A tryptophan on one of the target's strands lies amid the site where this nanobody is modelled to sit, with a histidine and two arginines nearby and a helical stretch off to one side. The target is an Hsp20/alpha crystallin family protein from Acidimicrobiia, possibly just one domain of it.

Target sequence: MSTSNEDVTRATAATEAEMAPQPVPINVYEASEALVVVAPLPAVTAADVQVEVHAGPPATLRFWAHVRSSGNRQYLVHEWEYGGYERQFELPDGFGGAVEATLNNGQLVVRVLRGEPVDATVTPS

Starting nanobody: QVQLVESGGGLVQAGDSLRLSCAASGRTESPYALGWFRQAPGKERERVASIYTITGDTDYADSVKGRFTISRDNAKRTLYLQMNTLKPEDTAVYYCAAVISRYLTYWGQGTQVTVSS

Structure prediction before any mutation:
């Protein structure tokens, strides 16, 4: 192929990155009545965050947040961006019947309750 | 699966206005952001305008600020681009996009806008 797929893919990815949120790390564990998902979401308020369960299949949990970042800075070290955060996670069987979320001190905690998955959207308390 | 279909493109003269529409159909994931992009022959696809769904914040490319306006109608699942004071440099295929995550963006097939001098 005269034009490499890597070249086309890189150009497309750069275009999409102009608007795209950054993925955030998560920790996930099972509690007795819920799957608990914990994520760092720095510099946002609860009103800036959306949490969704999608029934699927497969059932998924998705959350994202957006705040407008100010100006361009010339960073000496630049390892992460303010502004957009996102993560999606496939739910284990048996979870998705409801969803609850809290945001405290930059930590999002999502509880995905047991039950048949249903589409749901919440804003953290 | 989400399908995006653009409409409203065409051939116009410099100084004219056009309104592009992008209709969404199919299963809907709530997008993080919606946007219009354009690609002229031999050039990279560039962002023209975007709107972030939680905050309603908008951003525009410098080349279109003051002339183009992005808006949406959630009830109709439709994204709009109002393009005023069109210039020959605006000639391109215009694409709408729904950004779900870093790794998932849905694109329309594009609509041609041609601005003659």
């Amino acid at each position: 192929m005269s034009t490499s797929n890597e070249d086309v893919t890189r150009a497309t990815a750069a275009t999409e990155a102009e608007m795209a949120p950054q993925p955030v790390p998560i920790n996930v564990y099972e509690a007795s009545e819920a799957l608990v998902v914990v994520a760092p979401l720095p510099a946002v308020t609860a009103a800036d965050v959306q949490v969704e369960v999608h029934a699927g299949p497969p059932a998924t949990l998705r959350f994202w947040a957006h705040v407008r970042s100010s100006g361009n800075r010339q960073y000496l070290v630049h390892e992460w961006e303010y502004g957009g955060y996102e993560r999606q996670f496939e739910l284990p069987d048996g979870f998705g019947g409801a969803v609850e979320a809290t945001l405290n001190n930059g930590q999002l905690v999502v509880r995905v309750l047991r039950g048949e998955p249903v589409d749901a959207t919440v804003t953290p308390s | 699966q989400v399908q995006l279909v653009e409409s409203g493109g065409g051939l116009v003269q410099a100084g004219d206005s056009l309104r592009l529409s992008c209709a969404a159909s199919g299963r809907t994931e709530s997008p993080y952001a919606l946007g219009w992009f354009r690609q002229a022959p031999g050039k990279e696809r560039e962002r023209v305008a975007s709107i972030y769904t939680i905050t309603g914040d908008t951003d525009y490319a410098d080349s279109v600020k003051g002339r183009f306006t992005i808006s949406r109608d959630n009830a109709k699942r439709t994204l709009y681009l109002q393009m005023n004071t069109l210039k020959p440099e605006d000639t391109a295929v215009y694409y709408c996009a729904a950004v779900i995550s870093r790794y998932l963006t849905y694109w329309g097939q594009g609509t041609q806008v041609t601005v003659s001098s």

Nothing here is measured: the structures are computed, and each change in binding is a model's assessment of the interface. Numbering runs sequentially along each chain, with no antibody scheme. Every mutant is made from, and compared with, the best design so far, which we call the parent sequence.

## L34F and I100V

The binder's L34, in CDR1, grazes target M19, while I100, in CDR3, lies against target R62 and hydrogen-bonds to it through the backbone. With L34F and I100V together, predicted binding is weakened, and the parent sequence stays. The mutant has no reliable placement on the target, so we cannot read new contacts or blame either replacement alone.

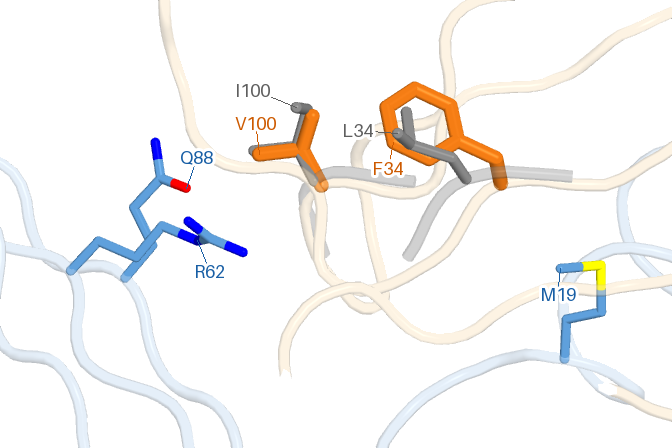
L34F and I100V near target M19, R62 and Q88, with old side chains gray, new ones orange and target residues blue. In every panel, a dashed line is a polar contact in that particular model; the text counts only contacts that most of the models share.

## T105L

In CDR3, T105 rests against E16 in the target's helical stretch. With T105L, computed binding comes out weaker than for the parent sequence, and we drop it. The model cannot settle on a pose. Leucine is larger and has no hydroxyl, which plausibly makes it a poorer neighbour for a carboxylate.

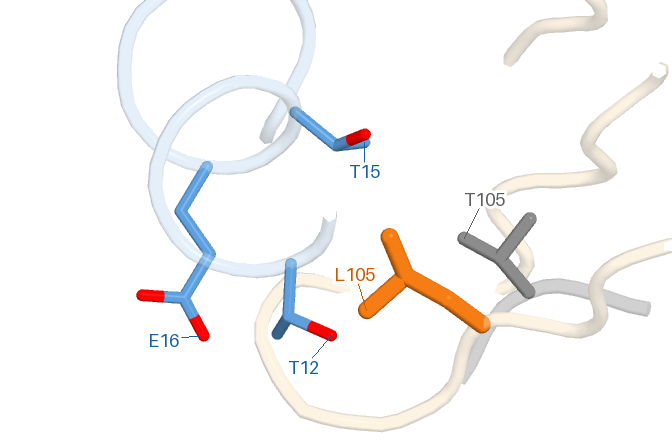
T105L beside target T12, T15 and E16.

## T55H

T55, in CDR2, leans on target H66. The T55H mutant is expected to bind more tightly than the parent sequence and takes its place. The histidine lies against target D48 and hydrogen-bonds to it. An imidazole reaches farther than threonine and can donate to a carboxylate, which probably explains the gain.

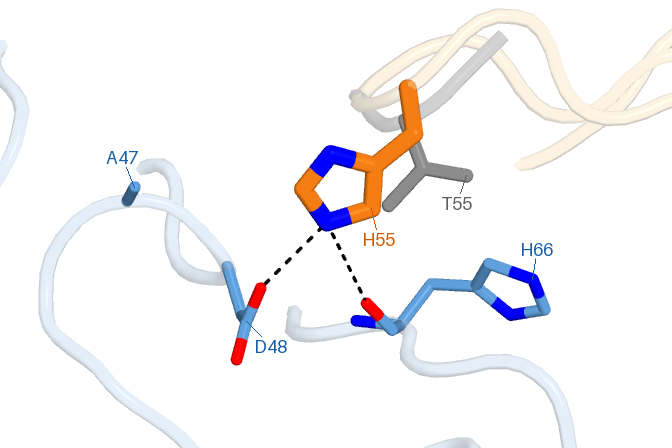
T55H with target A47, D48 and H66.

## S30T and I54M

S30, in CDR1, hydrogen-bonds to target E52, touches W64 and makes a backbone hydrogen bond to R62. I54, in CDR2, covers target D48, V49, W64 and A65. For S30T with I54M, the prediction is improved binding, and both are carried forward.

T30 keeps the R62 and W64 contacts but gives up E52, and M54 keeps its predecessor's neighbours except A65. Elsewhere, binder D57 gains a hydrogen bond to target H66, and binder V99 meets target A20. The benefit may come from this wider settling, but we cannot divide it between the replacements.

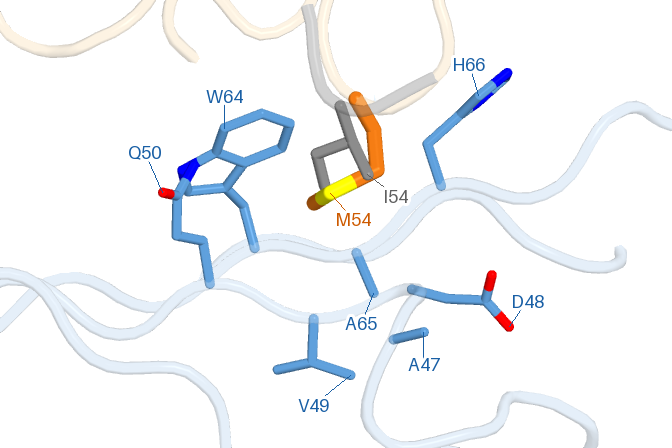
I54M among target D48, V49, Q50, W64 and A65.

## I100D

In the parent sequence, I100 holds target R62 through a backbone hydrogen bond. With I100D, predicted binding comes out far weaker, so isoleucine stays. One might hope for a salt bridge to the arginine, but no dependable pose emerges. Perhaps a short, charged side chain is costly to shield from water here, with the target's acidic E86 also in the vicinity.

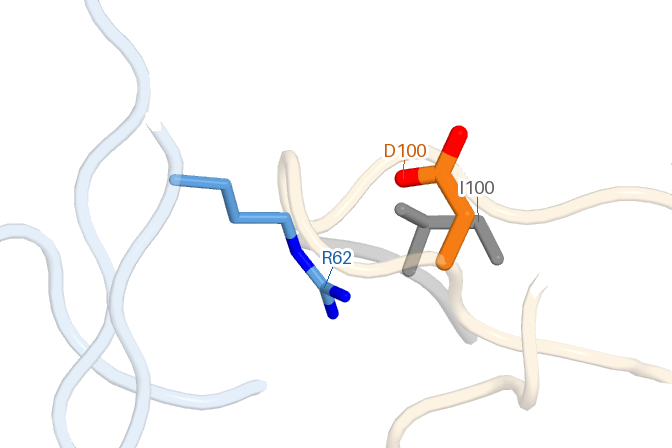
I100D near target R62, with the mutant laid onto the earlier design's pose.

## Y52N and D57G

Both positions are in CDR2: Y52 lies against target H66, and D57 hydrogen-bonds to that histidine and touches target R68. The Y52N, D57G mutant is expected to bind much less tightly and is discarded. Its position on the target is uncertain. Removing an aromatic ring and a carboxylate together probably strips support from H66 and R68, though their separate costs are unknown.

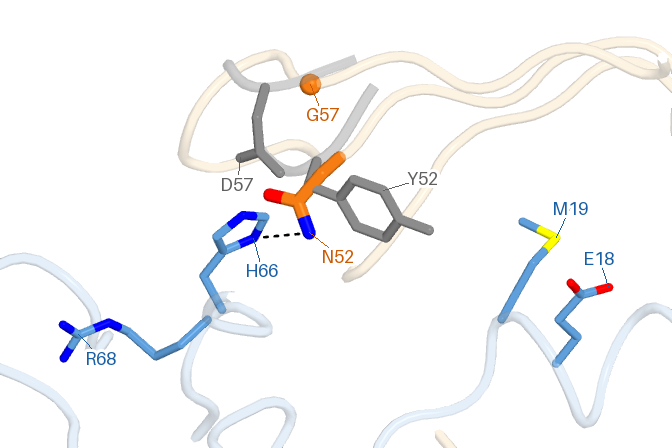
Y52N and D57G with target E18, M19, H66 and R68.

## L34M

Binder L34 makes only glancing contact with target M19. For L34M, the model calls binding improved, and this becomes the parent sequence. Methionine reaches M19 just as faintly, so direct contact does not explain the result.

Around it, binder Y32, R47 and T53 pick up target A20, E18 and W64 respectively, while Y32 leaves target G84 and binder S101 leaves target E86. A flexible side chain may let the neighbouring loops seat differently.

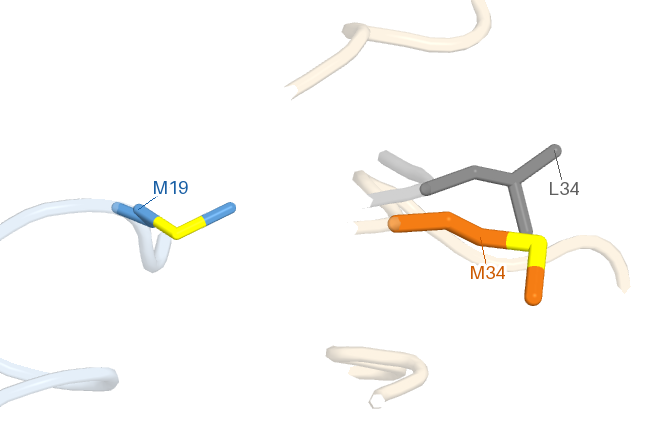
L34M near target M19.

## Y103E

Y103, in CDR3, brushes target E16 and P23. With Y103E, computed binding comes out weaker, and the tyrosine is kept. The glutamate finds no steady partner and may be repelled by E16. The framework contacts also rearrange, with binder E44 losing a salt bridge to target R10 and binder R47 no longer lying against target E18.

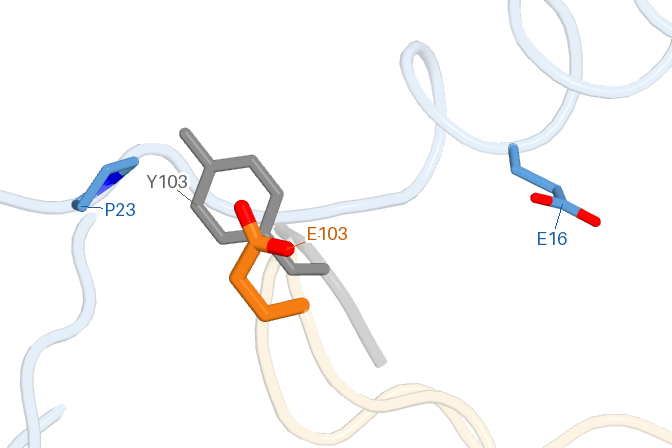
Y103E with target E16 and P23.

## I100Y

Binder I100 still makes its backbone hydrogen bond to target R62. The I100Y mutant is predicted to bind more tightly than the parent sequence and is carried forward. The tyrosine only skims target P21, R62 and E86, and the backbone bond goes, as do binder R102's bonds to the backbone of target E16 and A20.

In exchange, binder M54 adds target Q50 and A65, and binder Y32 regains target G84. The gain looks indirect, although a large, neutral ring may suit this charged neighbourhood better than aspartate does.

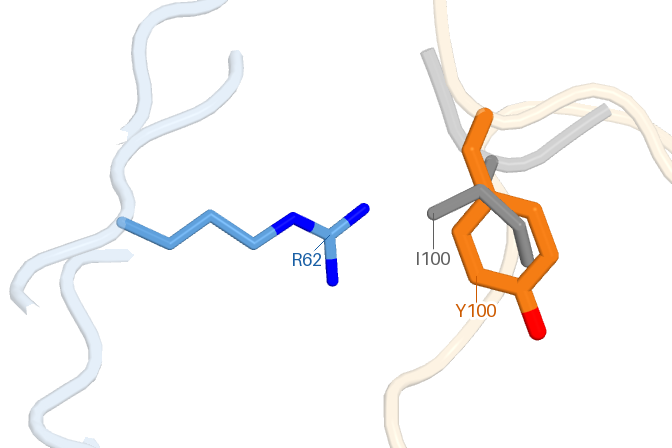
I100Y beside target R62.

## T105Y

By now binder T105 both touches target E16 and hydrogen-bonds to it. For T105Y, predicted binding is weakened, and threonine stays. Tyrosine preserves both interactions, yet binder E44 and R45 lose target R10 and A11. Taken with the leucine mutant, this suggests that size matters here and that a hydroxyl alone is not enough.

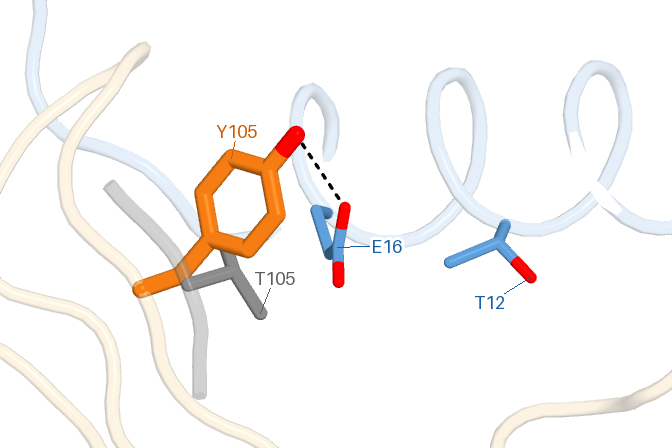
T105Y with target T12 and E16.

## E29P and Y32N

In CDR1, E29 rests on target H54, while Y32 fits among target P21, W64, H66 and G84 and hydrogen-bonds to H66. With E29P and Y32N, modelled binding comes out far weaker, and neither is kept.

Proline still touches H54, but asparagine retains only P21 and W64. The missing ring and H66 bond are a plausible cause, though proline could also strain the loop.

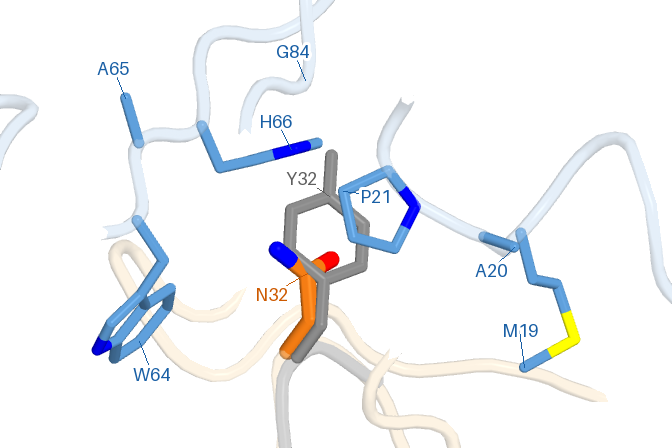
Y32N among target P21, W64, H66 and G84.

## Y32F and Y103F

Binder Y32 uses its hydroxyl-bearing ring to engage target H66, and binder Y103 just reaches target E16. The Y32F, Y103F mutant is expected to bind much less tightly, so both tyrosines stay.

The pose shifts. F32 touches target A20, P21, H66, R68 and G84, without W64 or the hydrogen bond, and binder E29 and T30 lose their hold on the target's strands. F103 still grazes E16. The Y32 hydroxyl may set the register of CDR1, but this pair does not isolate it.

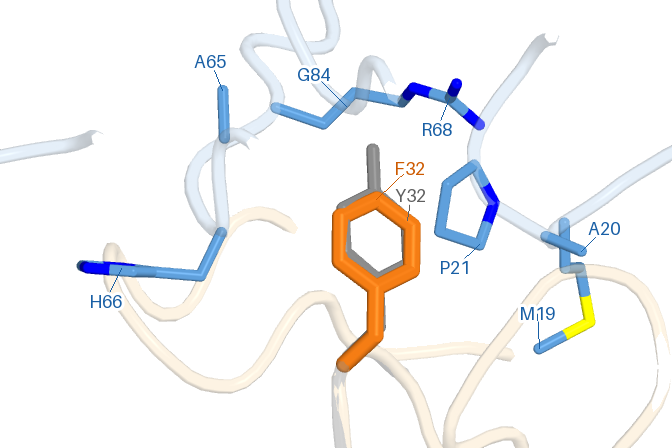
Y32F near target A20, P21, H66, R68 and G84, with the old binder laid onto the new pose.

## E29I

Binder E29 sits against target H54. For E29I, the computed verdict is weakened binding, and we keep the glutamate. Isoleucine holds on to H54 and adds target R62, but binder E44 and R45 again lose target R10 and A11. An acid may suit a histidine and arginine patch better than a hydrocarbon does, though the local contacts do not explain the loss.

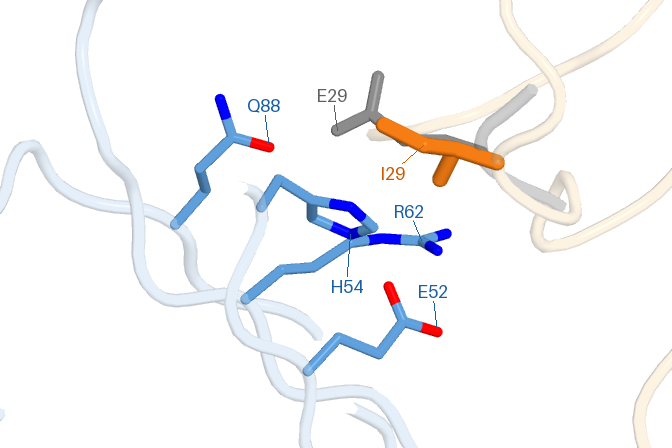
E29I with target E52, H54, R62 and Q88.

## M54I

Binder M54 now spreads over target D48, V49, Q50, W64, A65 and H66. With M54I, which restores the starting residue, predicted binding comes out weaker, and methionine stays. Isoleucine touches the same residues, and binder T30 even gains hydrogen bonds to target E52, while binder V99 loses target M19. Methionine's unbranched chain may conform better to the strands, an advantage that contacts alone do not show.

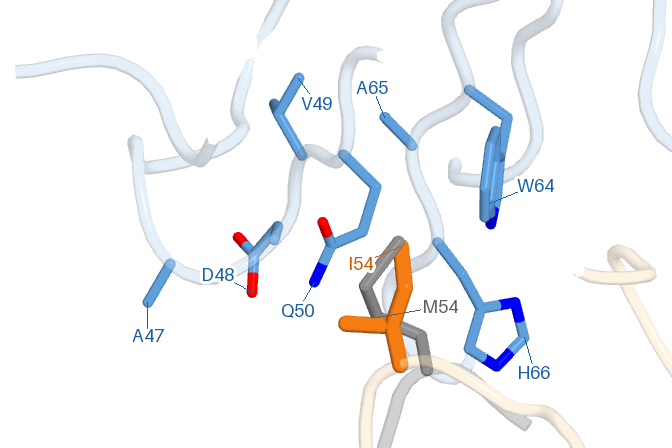
M54I among target D48, V49, Q50, W64, A65 and H66.

## R102Y and L104Q

In CDR3, R102 lies along target Q22 and P23, and the backbone of L104 hydrogen-bonds to target E16. The R102Y, L104Q mutant is predicted to bind far less tightly and is set aside.

Y102 keeps only P23, and Q104 bonds to target Q88 instead of E16. Binder D59 also loses its salt bridge to target R68. Either replacement could be unsettling the loop.

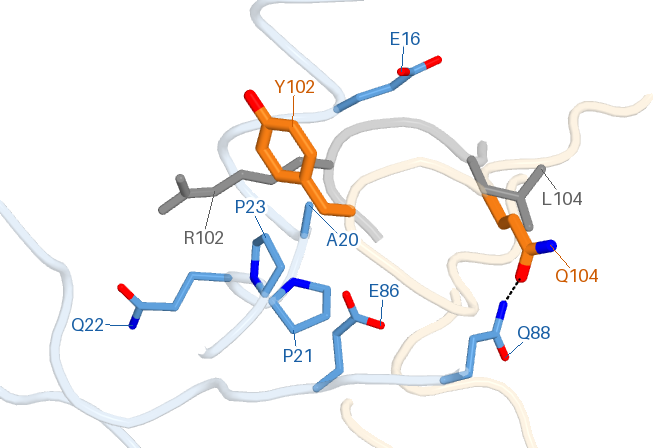
R102Y and L104Q with target E16, Q22, P23 and Q88.

## R102I

Here only R102, with its contacts to target Q22 and P23, is replaced. For R102I, modelled binding is greatly weakened, and the parent sequence stands. Isoleucine touches target A20 and P23 but misses Q22, and the framework loses target R10 and A11. Arginine's reach, and perhaps its charge on this acidic target, seems to matter, which also fits the tyrosine result.

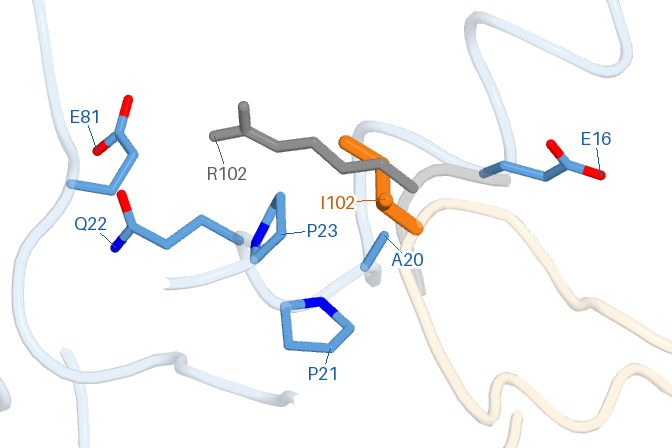
R102I near target A20, P21, Q22 and P23.

## T30E and Y52Q

Binder T30 touches target W64 and bonds through its backbone to R62, and binder Y52 leans on target H66. With T30E and Y52Q, predicted binding comes out weaker, and neither is adopted.

Both new residues keep those contacts, but binder D57 loses its bond to H66, and binder T58 and D59 lose theirs to target R68. The Y52 ring may brace CDR2, though T30E could share the blame.

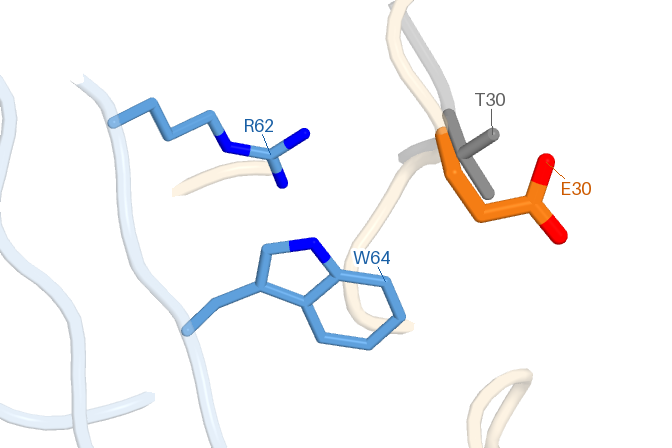
T30E beside target R62 and W64.

## What the target wants

The best design carries S30T, L34M, I54M, T55H and I100Y. Its predicted binding is far better than that of the starting nanobody, and its interface is modelled with confidence.

Final sequence: QVQLVESGGGLVQAGDSLRLSCAASGRTETPYAMGWFRQAPGKERERVASIYTMHGDTDYADSVKGRFTISRDNAKRTLYLQMNTLKPEDTAVYYCAAVYSRYLTYWGQGTQVTVSS

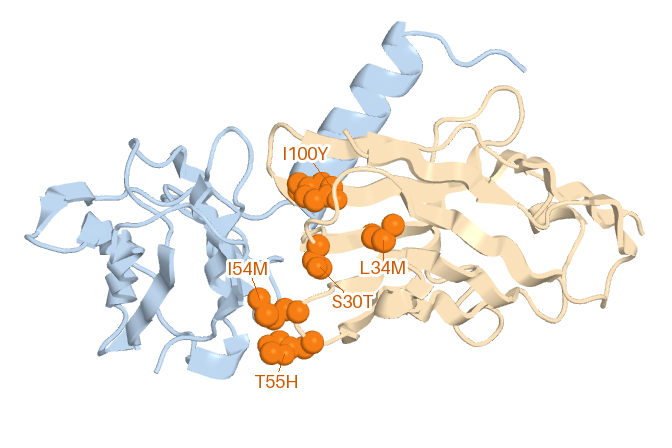
The final complex, with the target pale blue, the binder pale orange and side chains that differ from the start as orange spheres.

The predictions favor a binder whose CDR1 and CDR2 grip the target's strands around W64 and H66. That means a flexible, hydrophobic methionine at binder position 54, a histidine at 55 to bond with target D48, and acids at 57 and 59 facing target R68. Tyrosines at 32 and 52 look worth keeping, although they are only ever replaced alongside another residue. Glutamate is preferred at 29, and methionine at 34 and tyrosine at 100 appear to help indirectly.

Toward the target's helix and adjoining loop, the model favors a long, basic arginine at binder position 102 and a small, polar threonine at 105 for target E16. The framework contributes too, with binder E44 and R47 forming salt bridges to target R10 and E18.

The predictions argue against acids at 100 or 103, bulk at 105, and isoleucine at 29, 54 or 102. Several mutants keep their local contacts yet lose distant ones and fall in predicted binding, so a replacement is best judged across the whole interface.